The binder covers a patch of Elongin-B where hydrophobic side chains from strands and loops lie beside a largely polar loop with backbone groups available for hydrogen bonding.

Target sequence: MDVFLMIRRKKLTIFTDAKDTTTVLELKKMIEGILKVPPASQMLFNKDSQLMEDETTLAEYGLTSATAKAQCPAPIGLALRKDNGEFEALDLTPYSSPPDLPDVMKSQETNGQEQMDQH

Starting nanobody sequence: QVQLVESGGGSVQAGGSLRLSCAASGNVSSIKRVGWFRQAPGKEREGVAALFRKVGYTYYADSVKGRFTVSLDNAKNTVYLQMNSLKPEDTALYYCAAGPIAYLEGILREERYDYWGQGTQVTVSA

Backbone model:
């Protein structure tokens, strides 16, 4: 089943899809393809701030097609290892304001106007 | 089941150094996070340092940052706390703690830790 992810690191946001059977290591390899950072230099955190383990699937962290949708992707925190070998601090400041949706998720018919609200 | 045994406590003059050890035994594969806590007389127990075992991420309370260093020897299942530039306010009973989940939020909160050592006393004289 497809799951849709919002990977956040400071101001960087990566939107991607995977399978619920995708392992965390496989996700780190997808990120490596984008950021050129090896998996050993990545930490991923789920919405509960739990460190995600390489050998564990996304489904085992409760990431399913019902919880990780294209229009509401599941947030995953990313921290990278600095040049000194230590990991950077991950900013866990809660999303006190919703982030803007990416353009692919901002359909012209949906942004608060499509129904003029359902009543 | 996990057992934690601290050692290395003692008395030292201000400005001195001590290294605490925390040897883990039992089901050590279940440990994902190790923390060091301390309780001074008349105060609540507070977290001072933590380490995520698998990735080696470390975190420090502001009061000890730059002076204390946590490290891990995976071969010996032993975590160390190197305490440098010790101050009288560092005097406390120091505890090693371990938990099965590496939570970043609340990394220094004691309720995130399941296993605890008996504590080792550190006394820093002026």
């Amino acid at each position: 089943m497809d799951v849709f992810l919002m990977i956040r690191r400071k101001k960087l946001t990566i939107f991607t899809d995977a399978k619920d059977t995708t392992t965390v290591l496989e996700l780190k390899k997808m990120i490596e393809g984008i950021l050129k950072v090896p998996p050993a230099s990545q930490m991923l955190f789920n919405k509960d701030s739990q460190l995600m383990e390489d050998e564990t699937t996304l489904a085992e962290y409760g990431l399913t097609s019902a919880t990780a949708k294209a229009q509401c992707p599941a947030p995953i925190g990313l921290a990278l290892r600095k040049d000194n070998g230590e990991f950077e601090a991950l900013d866990l400041t809660p999303y006190s304001s919703p982030p803007d949706l990416p353009d692919v998720m901002k359909s012209q018919e949906t942004n608060g106007q499509e129904q003029m609200d359902q009543h | 089941q996990v057992q934690l045994v601290e050692s290395g406590g003692g008395s030292v003059q201000a400005g001195g150094s001590l290294r605490l050890s925390c040897a883990a035994s039992g089901n050590v594969s279940s440990i994902k996070r190790v923390g060091w806590f301390r309780q001074a007389p008349g105060k609540e127990r507070e977290g001072v340092a933590a380490l995520f075992r698998k990735v080696g991420y470390t975190y420090y309370a502001d009061s000890v940052k730059g002076r204390f260093t946590v490290s891990l020897d995976n071969a010996k299942n032993t975590v160390y706390l190197q305490m440098n530039s010790l101050k009288p306010e560092d005097t406390a009973l120091y505890y090693c703690a371990a938990g099965p989940i590496a939570y970043l939020e609340g990394i220094l909160r004691e309720e995130r830790y399941d296993y605890w050592g008996q504590g080792t006393q550190v006394t820093v004289s002026a």

Numbering runs sequentially along each chain, without an antibody scheme, and residues belong to the binder unless marked as the target's. All structures and binding effects here are calculated, and only experiments could confirm them.

Of the nanobody's three binding loops, CDR2 covers target Met43, Phe45, Leu51 and Phe87, CDR3 follows target Ser49 to Leu51 and reaches the hydrophobic surface, and CDR1 touches target Glu53. Each variant makes one edit to the working design, the best so far.

Problem: Ile101 in CDR3 rests against target Gln50. What does Ile101Leu do?

Solution: Predicted affinity decreases, and Ile101 stays. No reliable binding pose emerges, so the new contacts are unknown. Isoleucine branches closer to the backbone than leucine, which may help shape the loop.

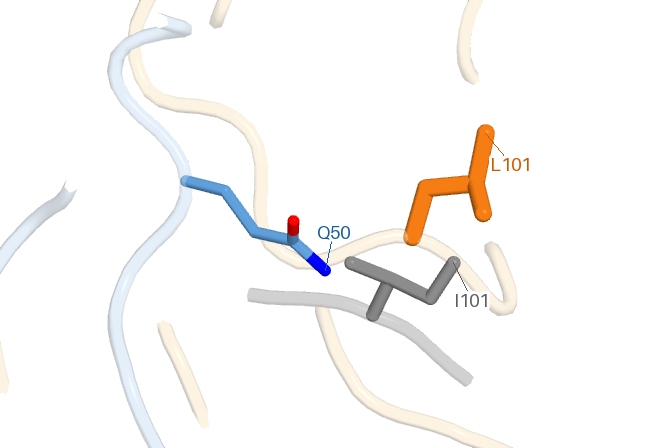
Ile101Leu beside target Gln50, with the old side chain gray, the new one orange and the target blue. Here and below, any dashes link polar atoms that lie close in one sampled model; a bond that most other predictions lack is treated as absent in the text.

Problem: Ala102 in CDR3 touches target Leu51, and their backbones share a hydrogen bond. How does Ala102Gly fare?

Solution: The calculation disfavors it and cannot place the binder with confidence. Glycine removes the methyl group and frees the backbone, probably costing both packing and loop order. Ala102 remains.

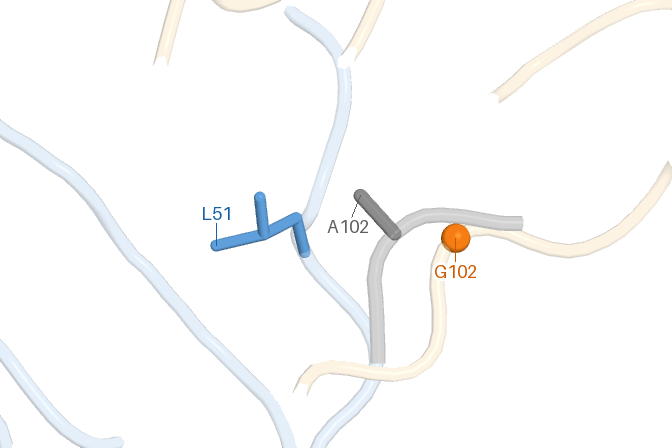
Ala102Gly with target Leu51.

Problem: Tyr103 in CDR3 lies against target Gln50. What follows from Tyr103Thr?

Solution: Predicted affinity increases greatly, and the edit enters the working design. Threonine keeps that contact and hydrogen-bonds to the backbone of target Asp48 and Ser49. Lys32 gains a salt bridge to target Glu53, while Glu105 loses a backbone hydrogen bond to target Ser49. A short polar side chain seems to fit this loop better than a large ring.

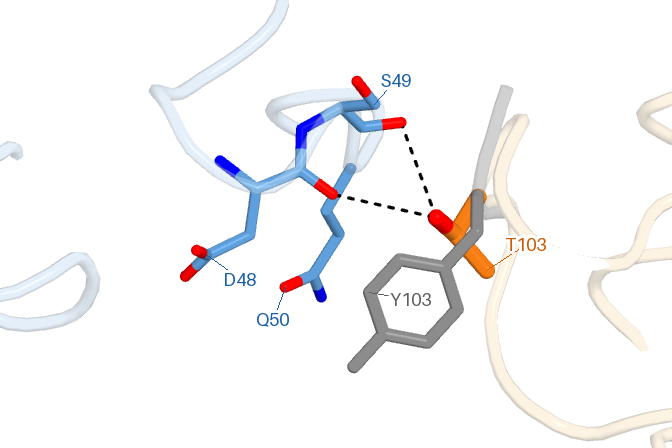
Tyr103Thr with target Asp48, Ser49 and Gln50.

Problem: Arg33 in CDR1 has no lasting contact with the target. What is the effect of Arg33Ile?

Solution: The predicted effect is positive, and Ile33 is carried forward. It makes no lasting contact either, so it may act by adjusting the neighboring loops. Phe52 gains contact with target Leu51, and the Leu104 backbone forms an extra hydrogen bond to target Ser49. Thr103 trades its two hydrogen bonds for packing against target Ser49, suggesting that those bonds are dispensable.

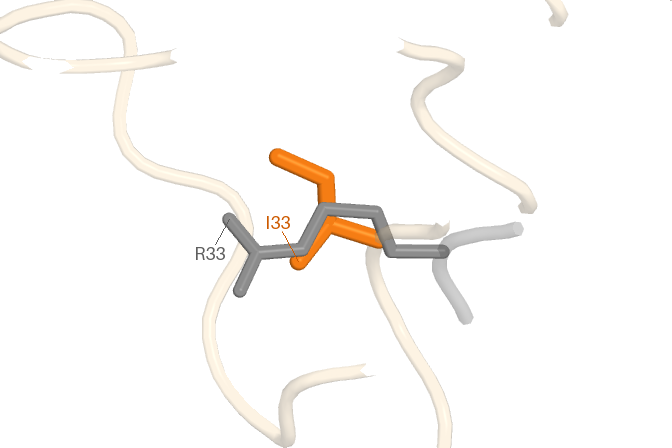
Arg33Ile, with no target residue near enough to show.

Problem: Gly106 in CDR3 makes no steady contact with the target. How does Gly106Met compare?

Solution: This variant is disfavored by the calculation and set aside. Methionine finds no steady partner. Thr103 switches from packing back to hydrogen bonding at target Ser49, and Leu104 loses its extra hydrogen bond and its contact with target Leu92. Glycine may permit a bend that seats Leu104.

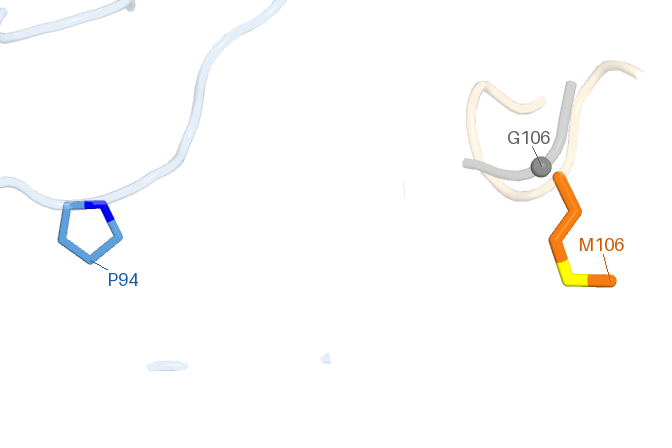
Gly106Met near target Pro94.

Problem: Ile107 in CDR3 also lacks a steady target contact. What happens with Ile107Val, one carbon smaller?

Solution: Predicted affinity decreases sharply, so Ile107 stays. Valine does not engage the target, and Leu104 loses its extra hydrogen bond and its packing against target Phe45. The larger side chain plausibly supports the loop from within.

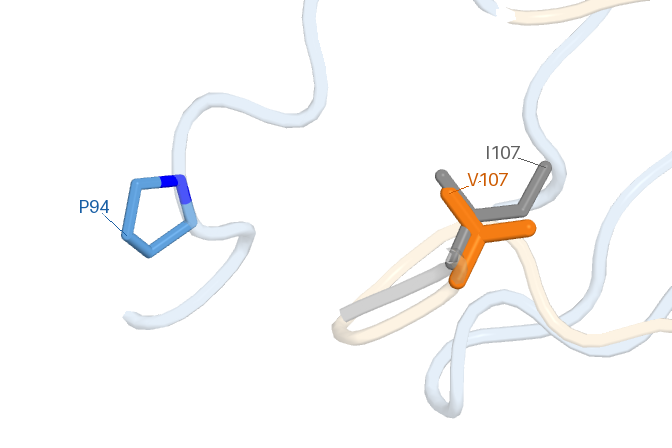
Ile107Val near target Pro94.

Problem: Phe52 in CDR2 sits against target Phe45 and Leu51. What comes of Phe52Leu?

Solution: The calculation strongly disfavors it, and Phe52 is retained. Leucine holds neither contact, and Leu104 and Glu105 each lose a backbone hydrogen bond to target Ser49. The patch appears to need the ring's reach and flat face as well as its hydrophobicity.

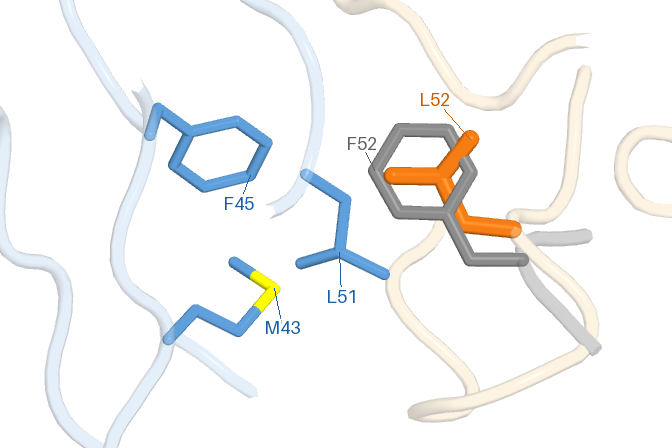
Phe52Leu with target Met43, Phe45 and Leu51.

Problem: Tyr59 in CDR2 has no persistent partner on the target. Where does Tyr59His leave the design?

Solution: Predicted affinity is essentially unchanged, and the working design keeps tyrosine. Histidine has no persistent partner either, and one polar ring apparently substitutes for another.

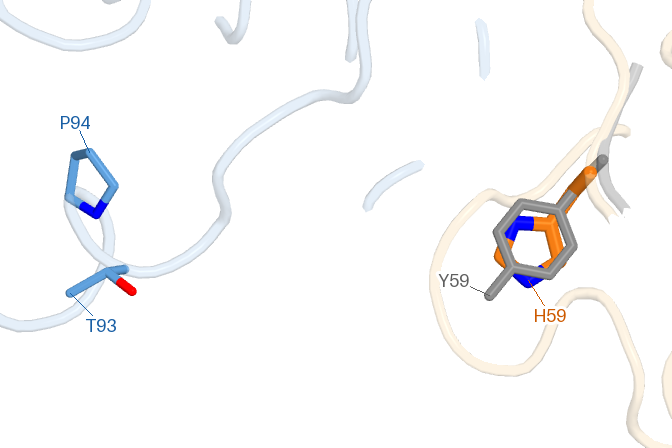
Tyr59His near target Thr93 and Pro94.

Problem: Ala102 meets target Leu51 through packing and a backbone hydrogen bond. What does adding a hydroxyl with Ala102Ser do?

Solution: The predicted effect is negative, so alanine stays. Serine keeps both contacts, but the binder shifts. At target Ser49, Leu104 and Glu105 each lose a hydrogen bond, while Thr103 gains one in place of packing. The hydroxyl may be awkward to accommodate beside a hydrophobic side chain.

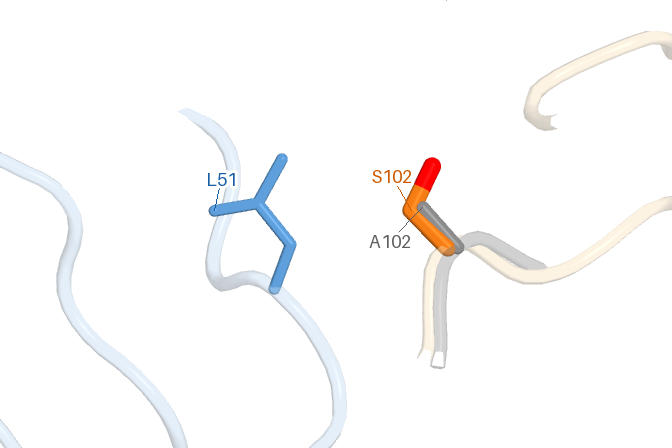
Ala102Ser with target Leu51.

Problem: Leu108 in CDR3 forms no stable contact with the target. How does its isomer do in Leu108Ile?

Solution: Predicted affinity decreases, and the edit is dropped. Isoleucine adds no contact, and the extra Leu104 hydrogen bond disappears. Altered packing within the loop is possible, though the contacts explain little.

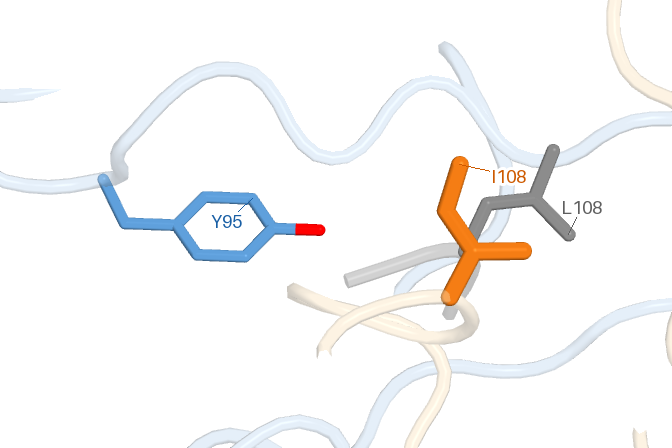
Leu108Ile near target Tyr95.

Problem: In the working design, the backbone of Glu105 in CDR3 hydrogen-bonds to target Ser49. What results from Glu105Pro?

Solution: The predicted effect is strongly negative, and Glu105 remains. Proline merely rests against target Ser49, where Leu104 loses its extra hydrogen bond and Thr103 swaps packing for a hydrogen bond. Proline has no backbone NH to donate and restricts the loop's shape, and either could account for the loss.

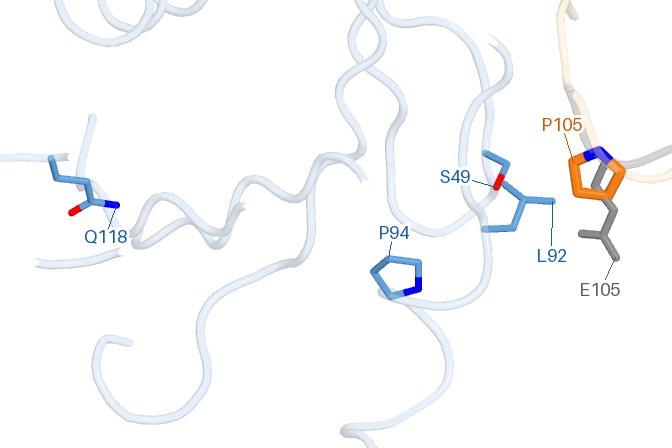
Glu105Pro with target Ser49, Leu92, Pro94 and Gln118.

Problem: Tyr59 still has no steady target contact. What happens when Tyr59Arg puts a positive charge there?

Solution: This variant is heavily disfavored by the calculation and discarded. Arginine only grazes target Leu90, and the binder moves, breaking the packing of Lys32, Val55 and Thr103 against target Glu53, Phe87 and Ser49, respectively. Since histidine is tolerated, the cause may be arginine's length, its charge or the missing ring.

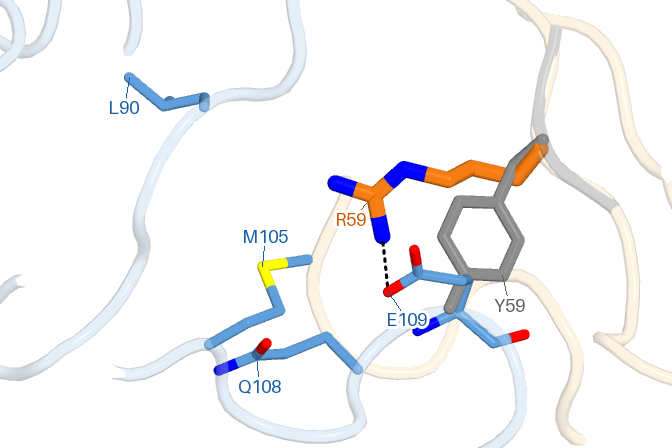
Tyr59Arg, with the old binder overlaid on the new pose, near target Leu90, Met105, Gln108 and Glu109.

Problem: Gly99, early in CDR3, makes no lasting target contact. How does Gly99Asp fare?

Solution: Predicted affinity decreases steeply, and glycine is kept. There is no dependable pose to inspect, but a charged side chain here may crowd or distort the base of the loop.

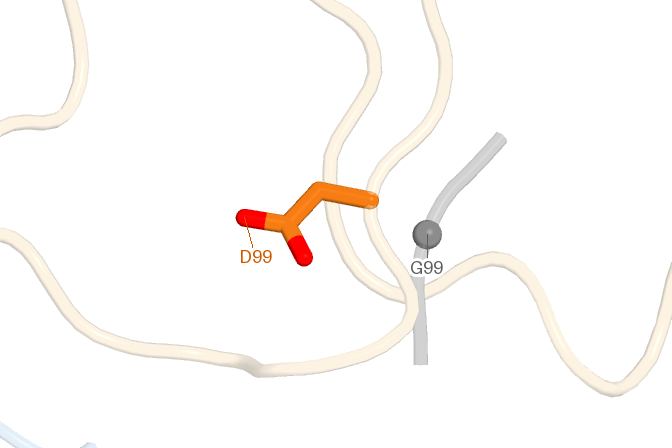
Gly99Asp, with no target residue near enough to show.

Problem: Ala102 lies against target Leu51 and pairs with its backbone. What does a large hydrophobic ring bring in Ala102Phe?

Solution: The calculation strongly disfavors the edit and leaves the pose uncertain. Backbone pairing probably leaves too little room for a ring. Alanine stays, preferred over glycine, serine and phenylalanine alike.

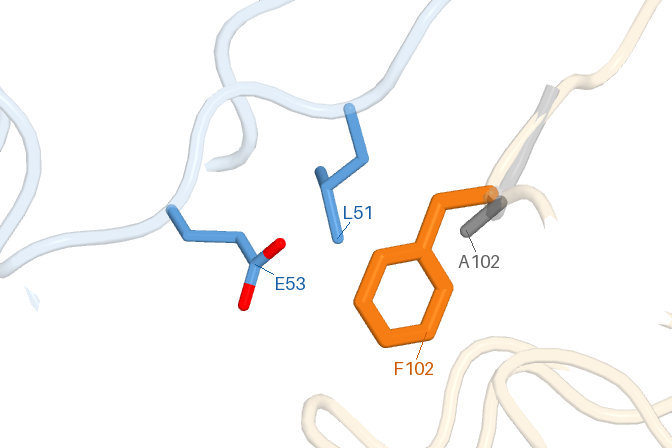
Ala102Phe with target Leu51 and Glu53.

Problem: Lys54 in CDR2 forms salt bridges with target Glu53 and Glu55 in the starting design, but has no steady contact in the working design. What is the effect of Lys54Ser?

Solution: The edit is favored by the calculation and joins the working design. Serine hydrogen-bonds to target Glu53, which loses its salt bridge to Lys32. A short hydrogen-bond donor may meet this carboxylate more readily than a long, mobile lysine.

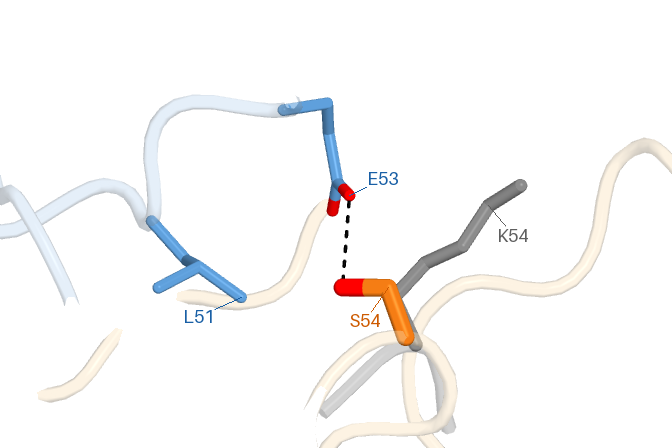
Lys54Ser with target Leu51 and Glu53.

Problem: Leu104 in CDR3 nestles among target Phe45, Leu90 and Leu92, and pairs with the backbone of target Ser49. How does Leu104Asn compare?

Solution: The predicted effect is large and negative, with no trustworthy pose, so leucine remains. Asparagine is similar in size, but its amide would probably shed water without finding polar partners among these hydrophobic side chains.

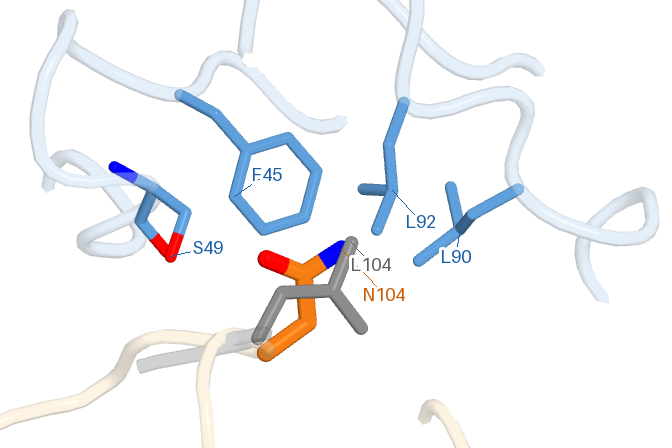
Leu104Asn, overlaid on the earlier design's pose, with target Phe45, Ser49, Leu90 and Leu92.

The best design overall carries Arg33Ile, Lys54Ser and Tyr103Thr, and the calculation favors it greatly over the start.

Final sequence: QVQLVESGGGSVQAGGSLRLSCAASGNVSSIKIVGWFRQAPGKEREGVAALFRSVGYTYYADSVKGRFTVSLDNAKNTVYLQMNSLKPEDTALYYCAAGPIATLEGILREERYDYWGQGTQVTVSA

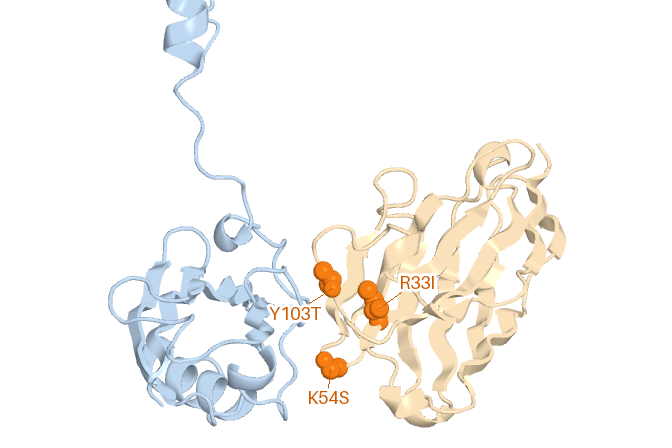
The whole final complex, with the target pale blue, the binder pale orange and the side chains that differ from the start as orange spheres.

Against this target, the predictions favor hydrophobic cover from two loops. In CDR2, aromatic Phe52 meets target Phe45 and Leu51, while Val55 and Tyr57, both untested by edits, cover target Met43 and Phe87. In CDR3, nonpolar Leu104 sits among target Phe45, Leu90 and Leu92.

Along the target's polar loop, they favor compact side chains and a close backbone fit: Ile101 against target Gln50, Ala102 paired with target Leu51, Thr103 against target Ser49, and Ser54 bonded to target Glu53. The backbones of Leu104 and Glu105 add hydrogen bonds to target Ser49.

Positions without steady contacts matter too, probably through loop shape. The predictions prefer isoleucine at binder positions 33 and 107, glycine at 99 and 106, leucine at 108, and tyrosine or histidine over arginine at 59. They argue against replacing the ring at 52 with leucine, shrinking or enlarging Ala102, putting a polar amide at 104, or placing proline at 105. Even swaps among leucine, isoleucine and valine in CDR3 can lower predicted affinity.